User: A glutamate on a helix of this DUF2237 domain-containing protein sits in the middle of an antibody Fv's modeled binding site. What surrounds it?

Target: MTERNVLGGELEPCGTDPLTGFYRDGCCSTGPEDRGSHTICAVVTAEFLEHQRSIGNDLSTPVEQYGFPGLKPGDRWCVTAVNWLRAHEDGAAAFVVLASTHERALDVVPLAALREHAVDVPPDPGSLG

Starting Fv: VH: QVQLQESGPGLVKPSETLSLTCTVSGFSISKSSWHWVRQAPGKGLEWLGVIFKSGGTYYNTPFTSRLTISVDTSKNQFSLKLSSVTAADTAVYYCARLEKEYLSHWGQGTLVTVSS VL: EIVLTQSPDFQSVTPKEKVTITCRASQSVIFFFHWYQQKPDQSPKLLIKHISYLDSGIPSRFSGSGSGTDFTLTINSLEAEDAATYYCQQSLGASPTFGQGTKLEIK

The two are predicted to dock like this:
């Protein structure tokens, strides 16, 4: 079985330093046990991290008991679709790697919103332009 | 559209507090994050700090003890206070809008001179 | 702190000439890299965002390139109005930093 990204292709790895994913395998894979839907491969920014902190989702502070390393701007991380959507609605969305974002993210977030912040969709990546 | 305009006293005495306001028009201040940047005469650009949509702030290290950035959403303004100023704080002060990690809109700048 | 070093500090140029300005970062800034133009007695103006994307209204004679730590601003066929100081900027760190500036003057 091959998991699919939001572009209809094979789900690509998101990142390994830090090692991300609900299953800590570097991929934004999901399953029934992933109740938060950690399906969006984000490239985090200072603005996104501060937004997440302000809504009660502190992504900057390490939590050793859960193996969470704390994020810095520029890190790739599989974020929850709901929290990414809240950031997008508040104008603080992180950048997105579409090829590494699981198709199930579309259950929560429209593709158009993700494309606005995409860094990997040539030739007119809206997020960088 | 979006326009930013700095205002405040152009002359401040040493040891006093420099206080500036940036008035934003054509855009709701609550929907963006905002920066202060300064430029000493004949010198380059120096980042001072940011206020995020949340109200959280982050200041450049040399300024952490002297700088306060705040927002007044009812006036669509944000402000800078820099305490205990010296001649080294003489500069043109710019406010700027953060958009997707770049500073998309800048005020025209206001010169603040620190002199007795 | 991420230090940006521009080269040259100053260049006297002739109209229609191709001009190249470089910026080197002390560590990788990924794609968090931008160029600003500041004409005399004016505020800075966003020129190029995320390495190579021209801001709206910027003439196509400007281009940006580079990756990681080494970046280039190119002006193909310089115009007199391009006399200005150019600043690179990184936005990866929590504290953005600027290069020291490159001043272009017309001969």

Reply: That is target Glu47, numbering sequentially along each chain rather than by an antibody scheme. It and target Glu50 form an acidic patch facing the heavy chain, while light-chain phenylalanines cover target Val43 and Phe95. All structures and binding effects here are computed predictions, not measurements. Each variant is compared with the baseline, the best design so far.

User: How do glutamine in place of light-chain Lys49 and glutamate in place of light-chain Leu92 look for binding?

Reply: Unremarkable, with predicted binding about unchanged. Position 49 gives up its hydrogen bond to the backbone of target Gly129, while Glu92 sits more snugly against target Gly74 than the leucine does. The effects may be small or may cancel. The baseline stays.

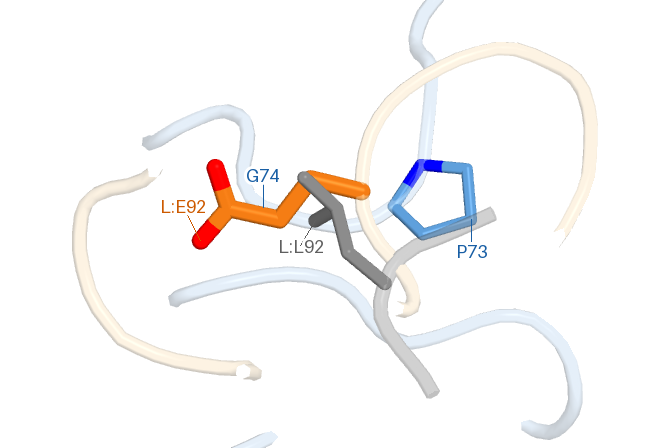
Glutamate in place of light-chain Leu92 near target Pro73 and Gly74, with the old side chain gray, the new one orange and target residues blue. Here and below, any dashes link polar atoms that lie close in one sampled model; the description keeps to bonds found in a majority of the models.

User: What happens to binding if we go with valine in place of heavy-chain Ile29 and lysine in place of light-chain Pro96?

Reply: It is predicted to improve. Neither original residue holds a contact, nor does the valine, but Lys96 forms a salt bridge with target Glu47 as heavy-chain Lys53 loses its own. The new charge pairing is the likelier cause, though it is not isolated. Both substitutions enter the baseline.

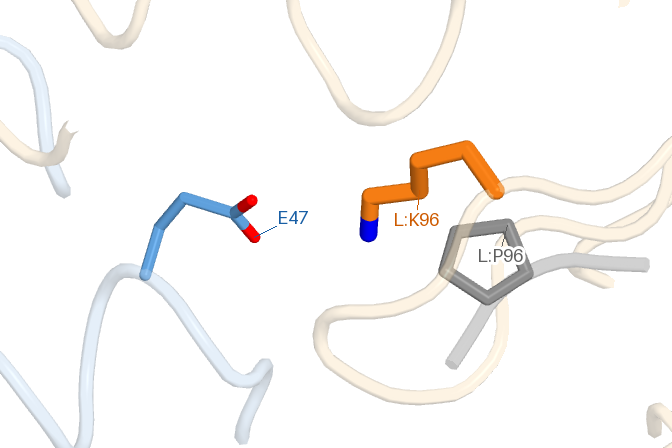
Lysine in place of light-chain Pro96, with target Glu47.

User: Say what arginine in place of heavy-chain Phe52, with tyrosine in place of light-chain Lys49, does to the interaction.

Reply: It greatly loosens the predicted interaction, so the baseline stands. Phe52 normally lies against target Glu47 and Glu50, and Lys49 against target Gly129. Arginine might seem suited to those acids, but the variant cannot be placed reliably on the target, leaving no new contacts to interpret.

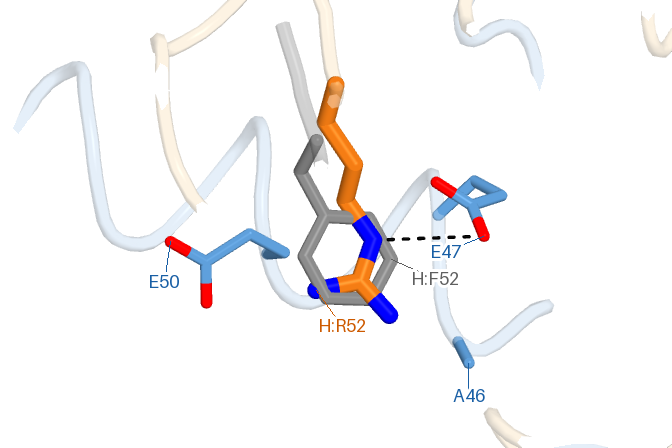
Arginine in place of heavy-chain Phe52, with target Ala46, Glu47 and Glu50.

User: What are lysine in place of heavy-chain Ser54 and methionine in place of light-chain Tyr53 likely to do to binding?

Reply: Likely diminish it sharply, the predictions say. The serine hydrogen-bonds to target Glu50, whereas the longer lysine rests on the target's own Ser54 and forms no salt bridge. Methionine also loses most of the tyrosine's contact with target Leu128 and Gly129. Either loss could matter, and neither substitution is kept.

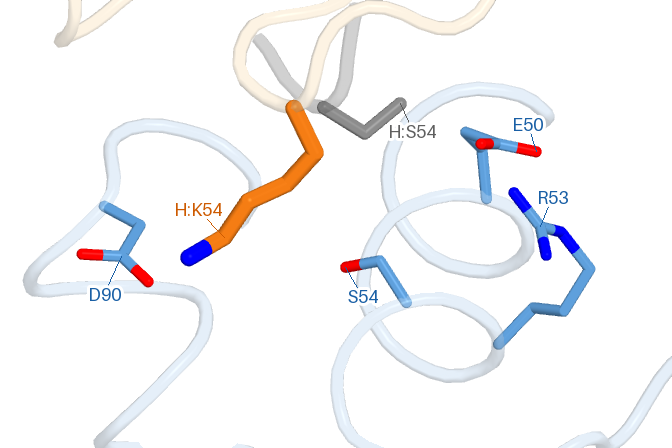
Lysine in place of heavy-chain Ser54, with target Glu50, Arg53 and Ser54.

User: Is binding preserved in the variant with serine in place of heavy-chain Gly56 and glutamine in place of light-chain Ile30?

Reply: Preserved and improved, as modeled. Where glycine only grazes target Glu50, the serine hydrogen-bonds to target Glu50 and Arg53. Glutamine retains the isoleucine's contact with target Gly74 and adds a hydrogen bond to its backbone. Both plausibly help by satisfying polar groups, and both are carried forward.

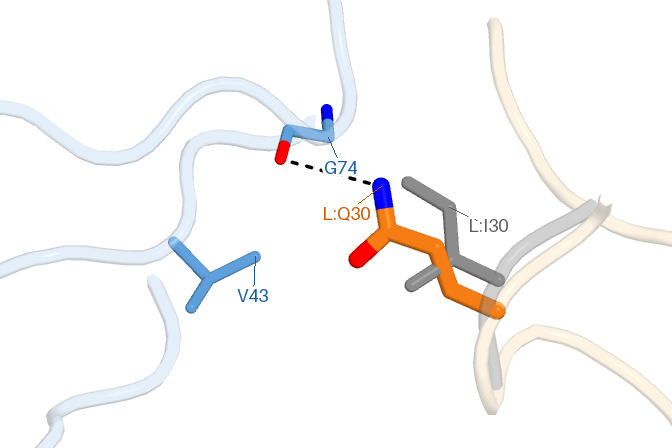
Glutamine in place of light-chain Ile30, with target Val43 and Gly74.

User: How does tyrosine in place of both heavy-chain Phe52 and light-chain Leu92 look?

Reply: Poor; predicted binding deteriorates badly. Tyr52 keeps the ring contacts with target Glu47 and Glu50, and Tyr92 adds a backbone hydrogen bond to the leucine's contact with target Pro73. However, light-chain Phe32 loses touch with target Val43, so extra bulk may disturb neighboring packing. The baseline is unchanged.

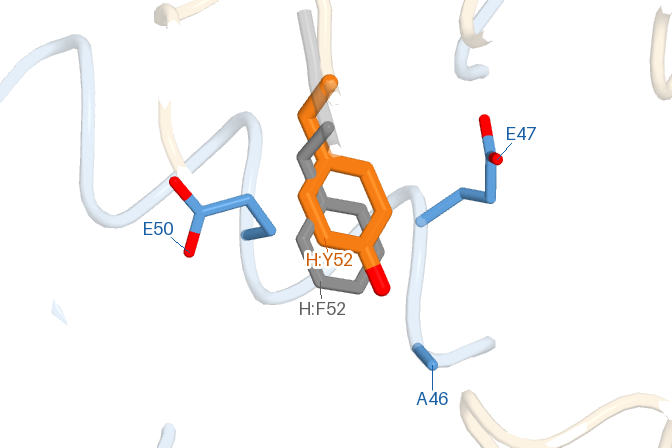
Tyrosine in place of heavy-chain Phe52, with target Ala46, Glu47 and Glu50.

User: What happens if we go with arginine in place of light-chain Lys49 and serine in place of light-chain Ala94?

Reply: Computed binding gets weaker, and the baseline stays. Position 49 has no persistent contact with either side chain, and position 94 just brushes target Ala46 before and after. The contacts do not explain the drop.

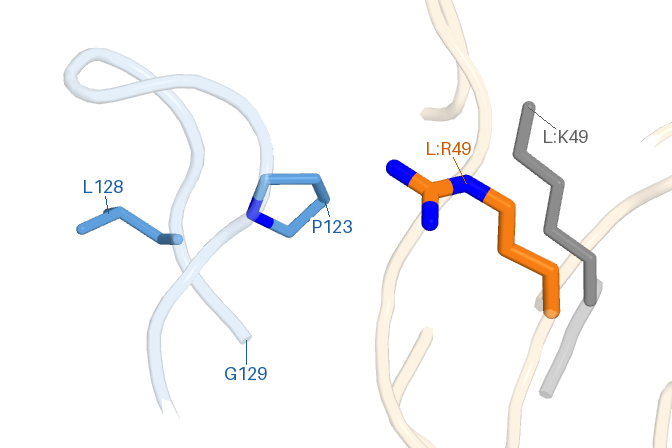
Arginine in place of light-chain Lys49, with target Pro123, Leu128 and Gly129.

User: Say what methionine in place of light-chain Phe31 and glutamate in place of light-chain His50 do to the interaction.

Reply: They loosen it in the model, so neither is kept. Methionine still reaches target Val43 and Val119 but loses the ring's contact with target Phe95. Glutamate, like the histidine, touches Phe95, now putting a negative charge beside it. Poorer coverage of this hydrophobic patch may outweigh salt bridges gained elsewhere.

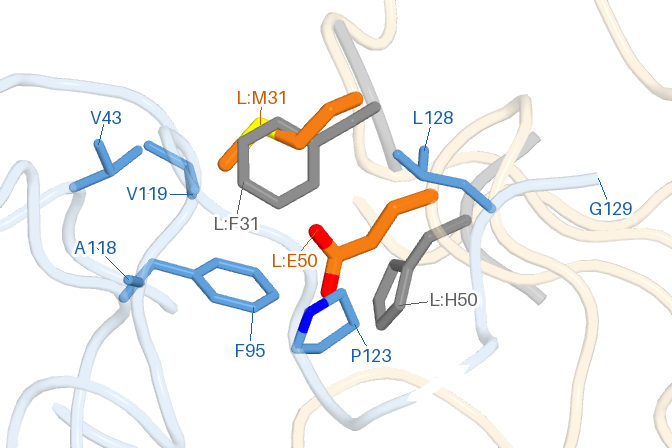
Methionine in place of light-chain Phe31 and glutamate in place of light-chain His50, with target Val43, Phe95 and Val119.

User: What are leucine in place of heavy-chain Ser54 and asparagine in place of heavy-chain Tyr102 likely to do?

Reply: They are expected to diminish binding. Leucine cannot make the serine's hydrogen bond to target Glu50 and meets target Ser54 instead, while heavy-chain Ser56 loses its bond to target Arg53. Position 102 has no lasting contact either way, which points tentatively to the disrupted polar network. The baseline stands.

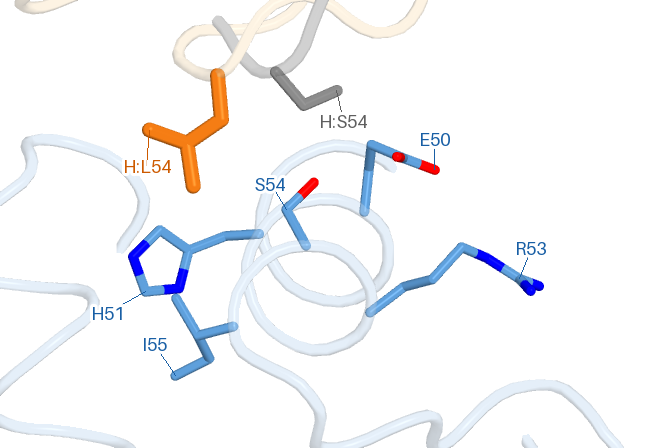
Leucine in place of heavy-chain Ser54, with target Glu50, Arg53 and Ser54.

User: Is binding preserved with tyrosine in place of heavy-chain Phe52 and asparagine in place of light-chain Lys49?

Reply: Yes, essentially preserved in the prediction, and the baseline stays. Either ring lies against target Glu47 and Glu50, and position 49 remains unengaged. This suggests that the earlier double-tyrosine variant suffers mainly from light-chain Tyr92.

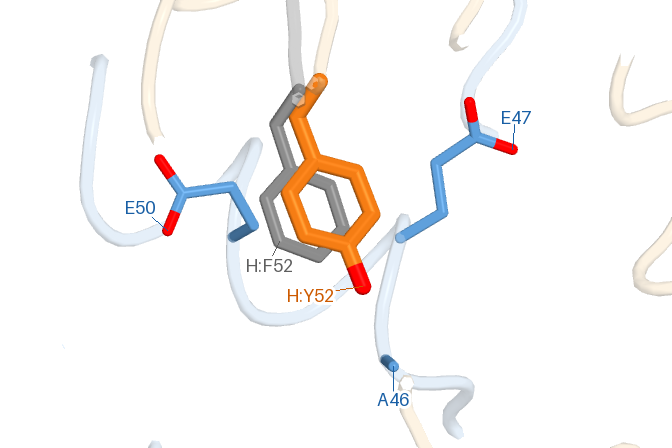
Tyrosine in place of heavy-chain Phe52, beside target Ala46, Glu47 and Glu50.

User: How do isoleucine in place of heavy-chain Phe52 and tryptophan in place of light-chain Tyr53 look?

Reply: Poor; modeled binding deteriorates steeply. Isoleucine still touches target Glu47 and Glu50, but heavy-chain Ser56 loses target Arg53 and heavy-chain Leu98 loses target Glu47. A branched side chain may fit less well than a flat ring. Tryptophan, which extends the tyrosine's contact with target Pro123 to Pro122, could also be responsible. Neither is kept.

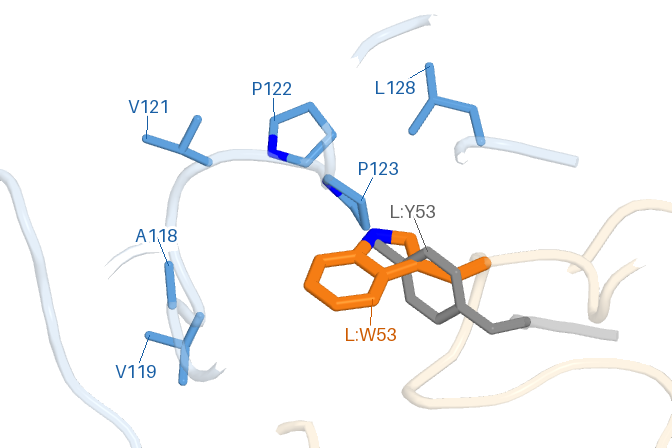
Tryptophan in place of light-chain Tyr53, with target Pro122 and Pro123.

User: What happens with glycine in place of heavy-chain Glu101 and glutamate in place of light-chain Asp55?

Reply: Predicted binding gets much weaker, and no dependable bound arrangement emerges. In the baseline, which stays, Asp55 has no regular target contact, while Glu101 rests on target Thr45 and Phe95 close to the like-charged target Glu47. Glycine would remove that repulsion, but may cost more in packing and loop rigidity.

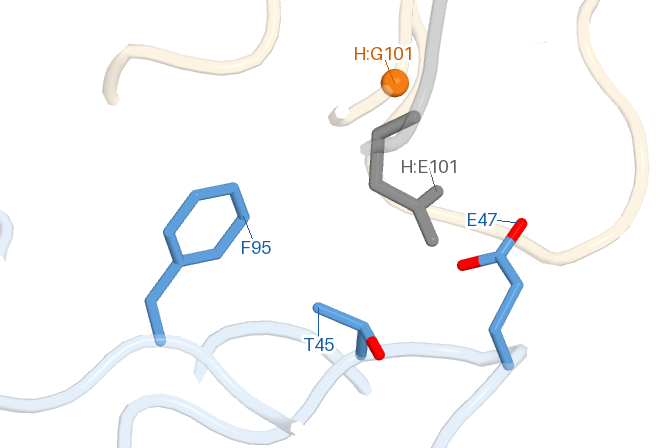
Glycine in place of heavy-chain Glu101, with target Thr45, Glu47 and Phe95.

User: Say what tyrosine in place of heavy-chain Phe52 and threonine in place of light-chain Tyr53 do to the interaction.

Reply: Nothing notable; the predicted interaction holds, as does the baseline. Tyr52 again preserves the contacts with target Glu47 and Glu50. Threonine gives up target Pro123 and only skims target Leu128, so the ring at light-chain position 53 seems dispensable.

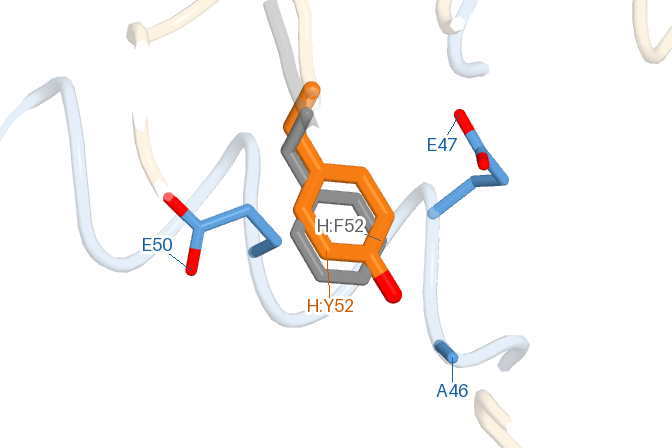
Tyrosine in place of heavy-chain Phe52, near target Ala46, Glu47 and Glu50.

User: What are tryptophan in place of light-chain Phe32 and valine in place of light-chain Ala94 likely to do?

Reply: Likely diminish binding greatly, as computed. Tryptophan keeps target Val43 and Phe95 but loses target Thr45, and light-chain Phe31 comes away from Val43. Valine presses more closely on target Ala46 than alanine does. Either enlargement may crowd a close fit, and neither is carried forward.

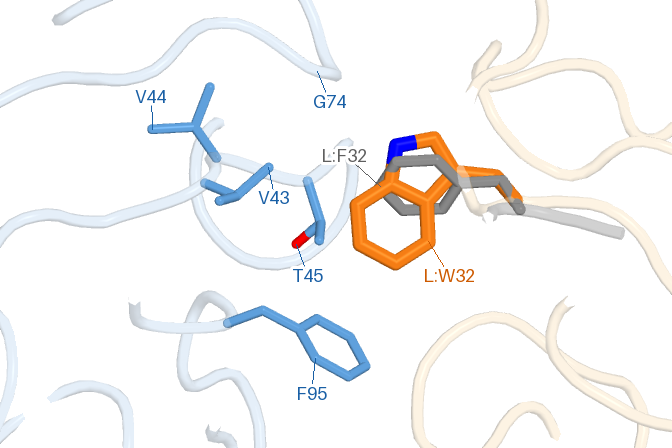
Tryptophan in place of light-chain Phe32, with target Val43, Thr45 and Phe95.

User: Is binding preserved with glycine in place of heavy-chain Glu101 and leucine in place of light-chain Gln30?

Reply: No, it is predicted to be greatly reduced, with no trustworthy model of the complex. Leucine's side chain cannot supply the glutamine's hydrogen bond to target Gly74, and glycine has nothing to lay against target Thr45 and Phe95. Gly101 recurring in such a result makes it the main suspect, though it never appears alone. The baseline stays.

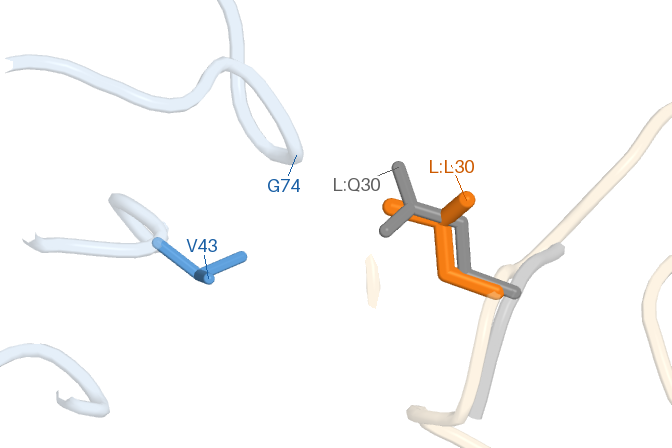
Leucine in place of light-chain Gln30, with target Val43 and Gly74.

User: How do histidine in place of heavy-chain Lys53 and isoleucine in place of light-chain Tyr53 look?

Reply: Promising: predicted binding improves. The lysine leans on target Asp90, whereas histidine nestles against target Glu47, Gly91 and Ala92 and hydrogen-bonds to the Gly91 backbone. Heavy-chain Lys31 now forms a salt bridge with target Asp90 and bonds to the backbone of target Glu89. These gains may outweigh isoleucine's loss of target Pro123 and heavy-chain Ser33's lost bond to Glu47. Both substitutions join the baseline.

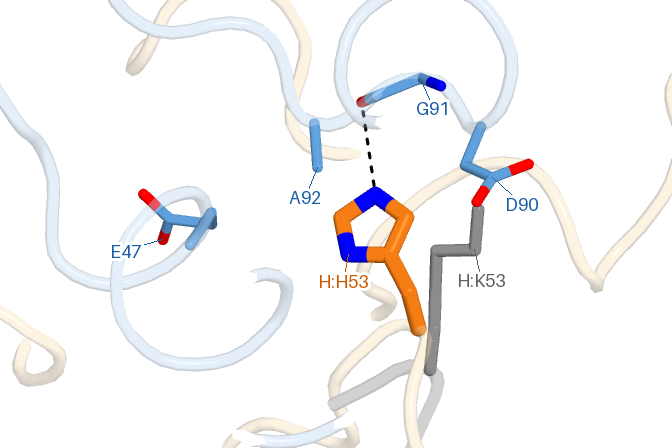
Histidine in place of heavy-chain Lys53, with target Glu47, Asp90, Gly91 and Ala92.

User: What happens if we go with lysine in place of heavy-chain Phe52 and arginine in place of heavy-chain Leu98?

Reply: Binding is expected to get far weaker, and the baseline stands. Both original residues lie against target Glu47, and Phe52 also covers target Glu50. The variant's placement is too uncertain to read, but flexible, charged side chains may be poor replacements for that nonpolar packing.

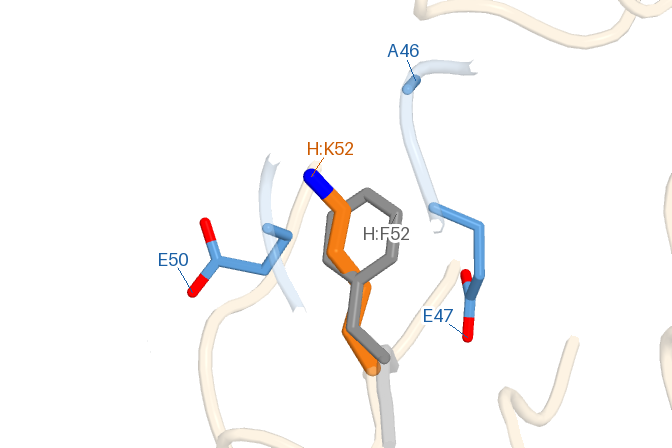
Lysine in place of heavy-chain Phe52, with target Ala46, Glu47 and Glu50.

User: Which design comes out best overall?

Reply: The current baseline, which is predicted to bind far better than the start and has a confidently modeled interface. It carries heavy-chain Val29, His53 and Ser56, and light-chain Gln30, Ile53 and Lys96.

Its sequence: VH: QVQLQESGPGLVKPSETLSLTCTVSGFSVSKSSWHWVRQAPGKGLEWLGVIFHSGSTYYNTPFTSRLTISVDTSKNQFSLKLSSVTAADTAVYYCARLEKEYLSHWGQGTLVTVSS VL: EIVLTQSPDFQSVTPKEKVTITCRASQSVQFFFHWYQQKPDQSPKLLIKHISILDSGIPSRFSGSGSGTDFTLTINSLEAEDAATYYCQQSLGASKTFGQGTKLEIK

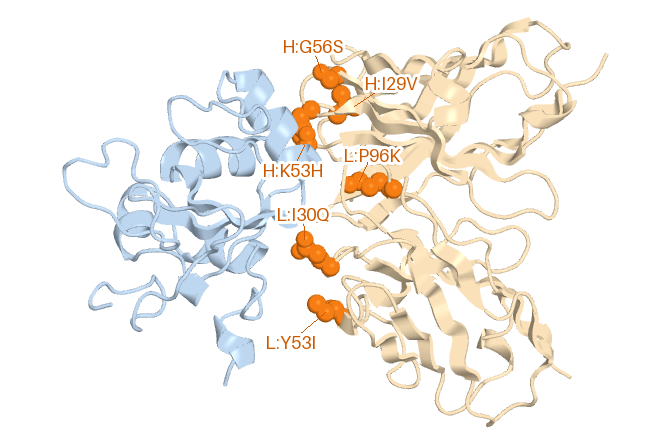
The whole final complex, with the target pale blue, the binder pale orange and side chains that differ from the start as orange spheres.

User: What does this target want from a binder?

Reply: Around target Glu47 and Glu50, the predictions favor packing combined with well-placed polar groups: phenylalanine or tyrosine at heavy-chain 52, leucine at heavy-chain 98, small hydroxyl side chains at heavy-chain 54 and 56, and light-chain Lys96 as a countercharge. Heavy-chain His53 and light-chain Gln30 suit the exposed backbone of target Gly91 and Gly74, respectively, and heavy-chain Lys31 pairs with target Asp90. Over target Val43, Thr45 and Phe95, they favor light-chain Phe31 and Phe32, along with a side chain that packs at heavy-chain 101.

Because the substitutions come in pairs, individual preferences are inferences. Still, the predictions argue against positive charge at heavy-chain 52, longer side chains at heavy-chain 54, glycine at heavy-chain 101, and bulkier aromatic replacements at light-chain 32 or 92.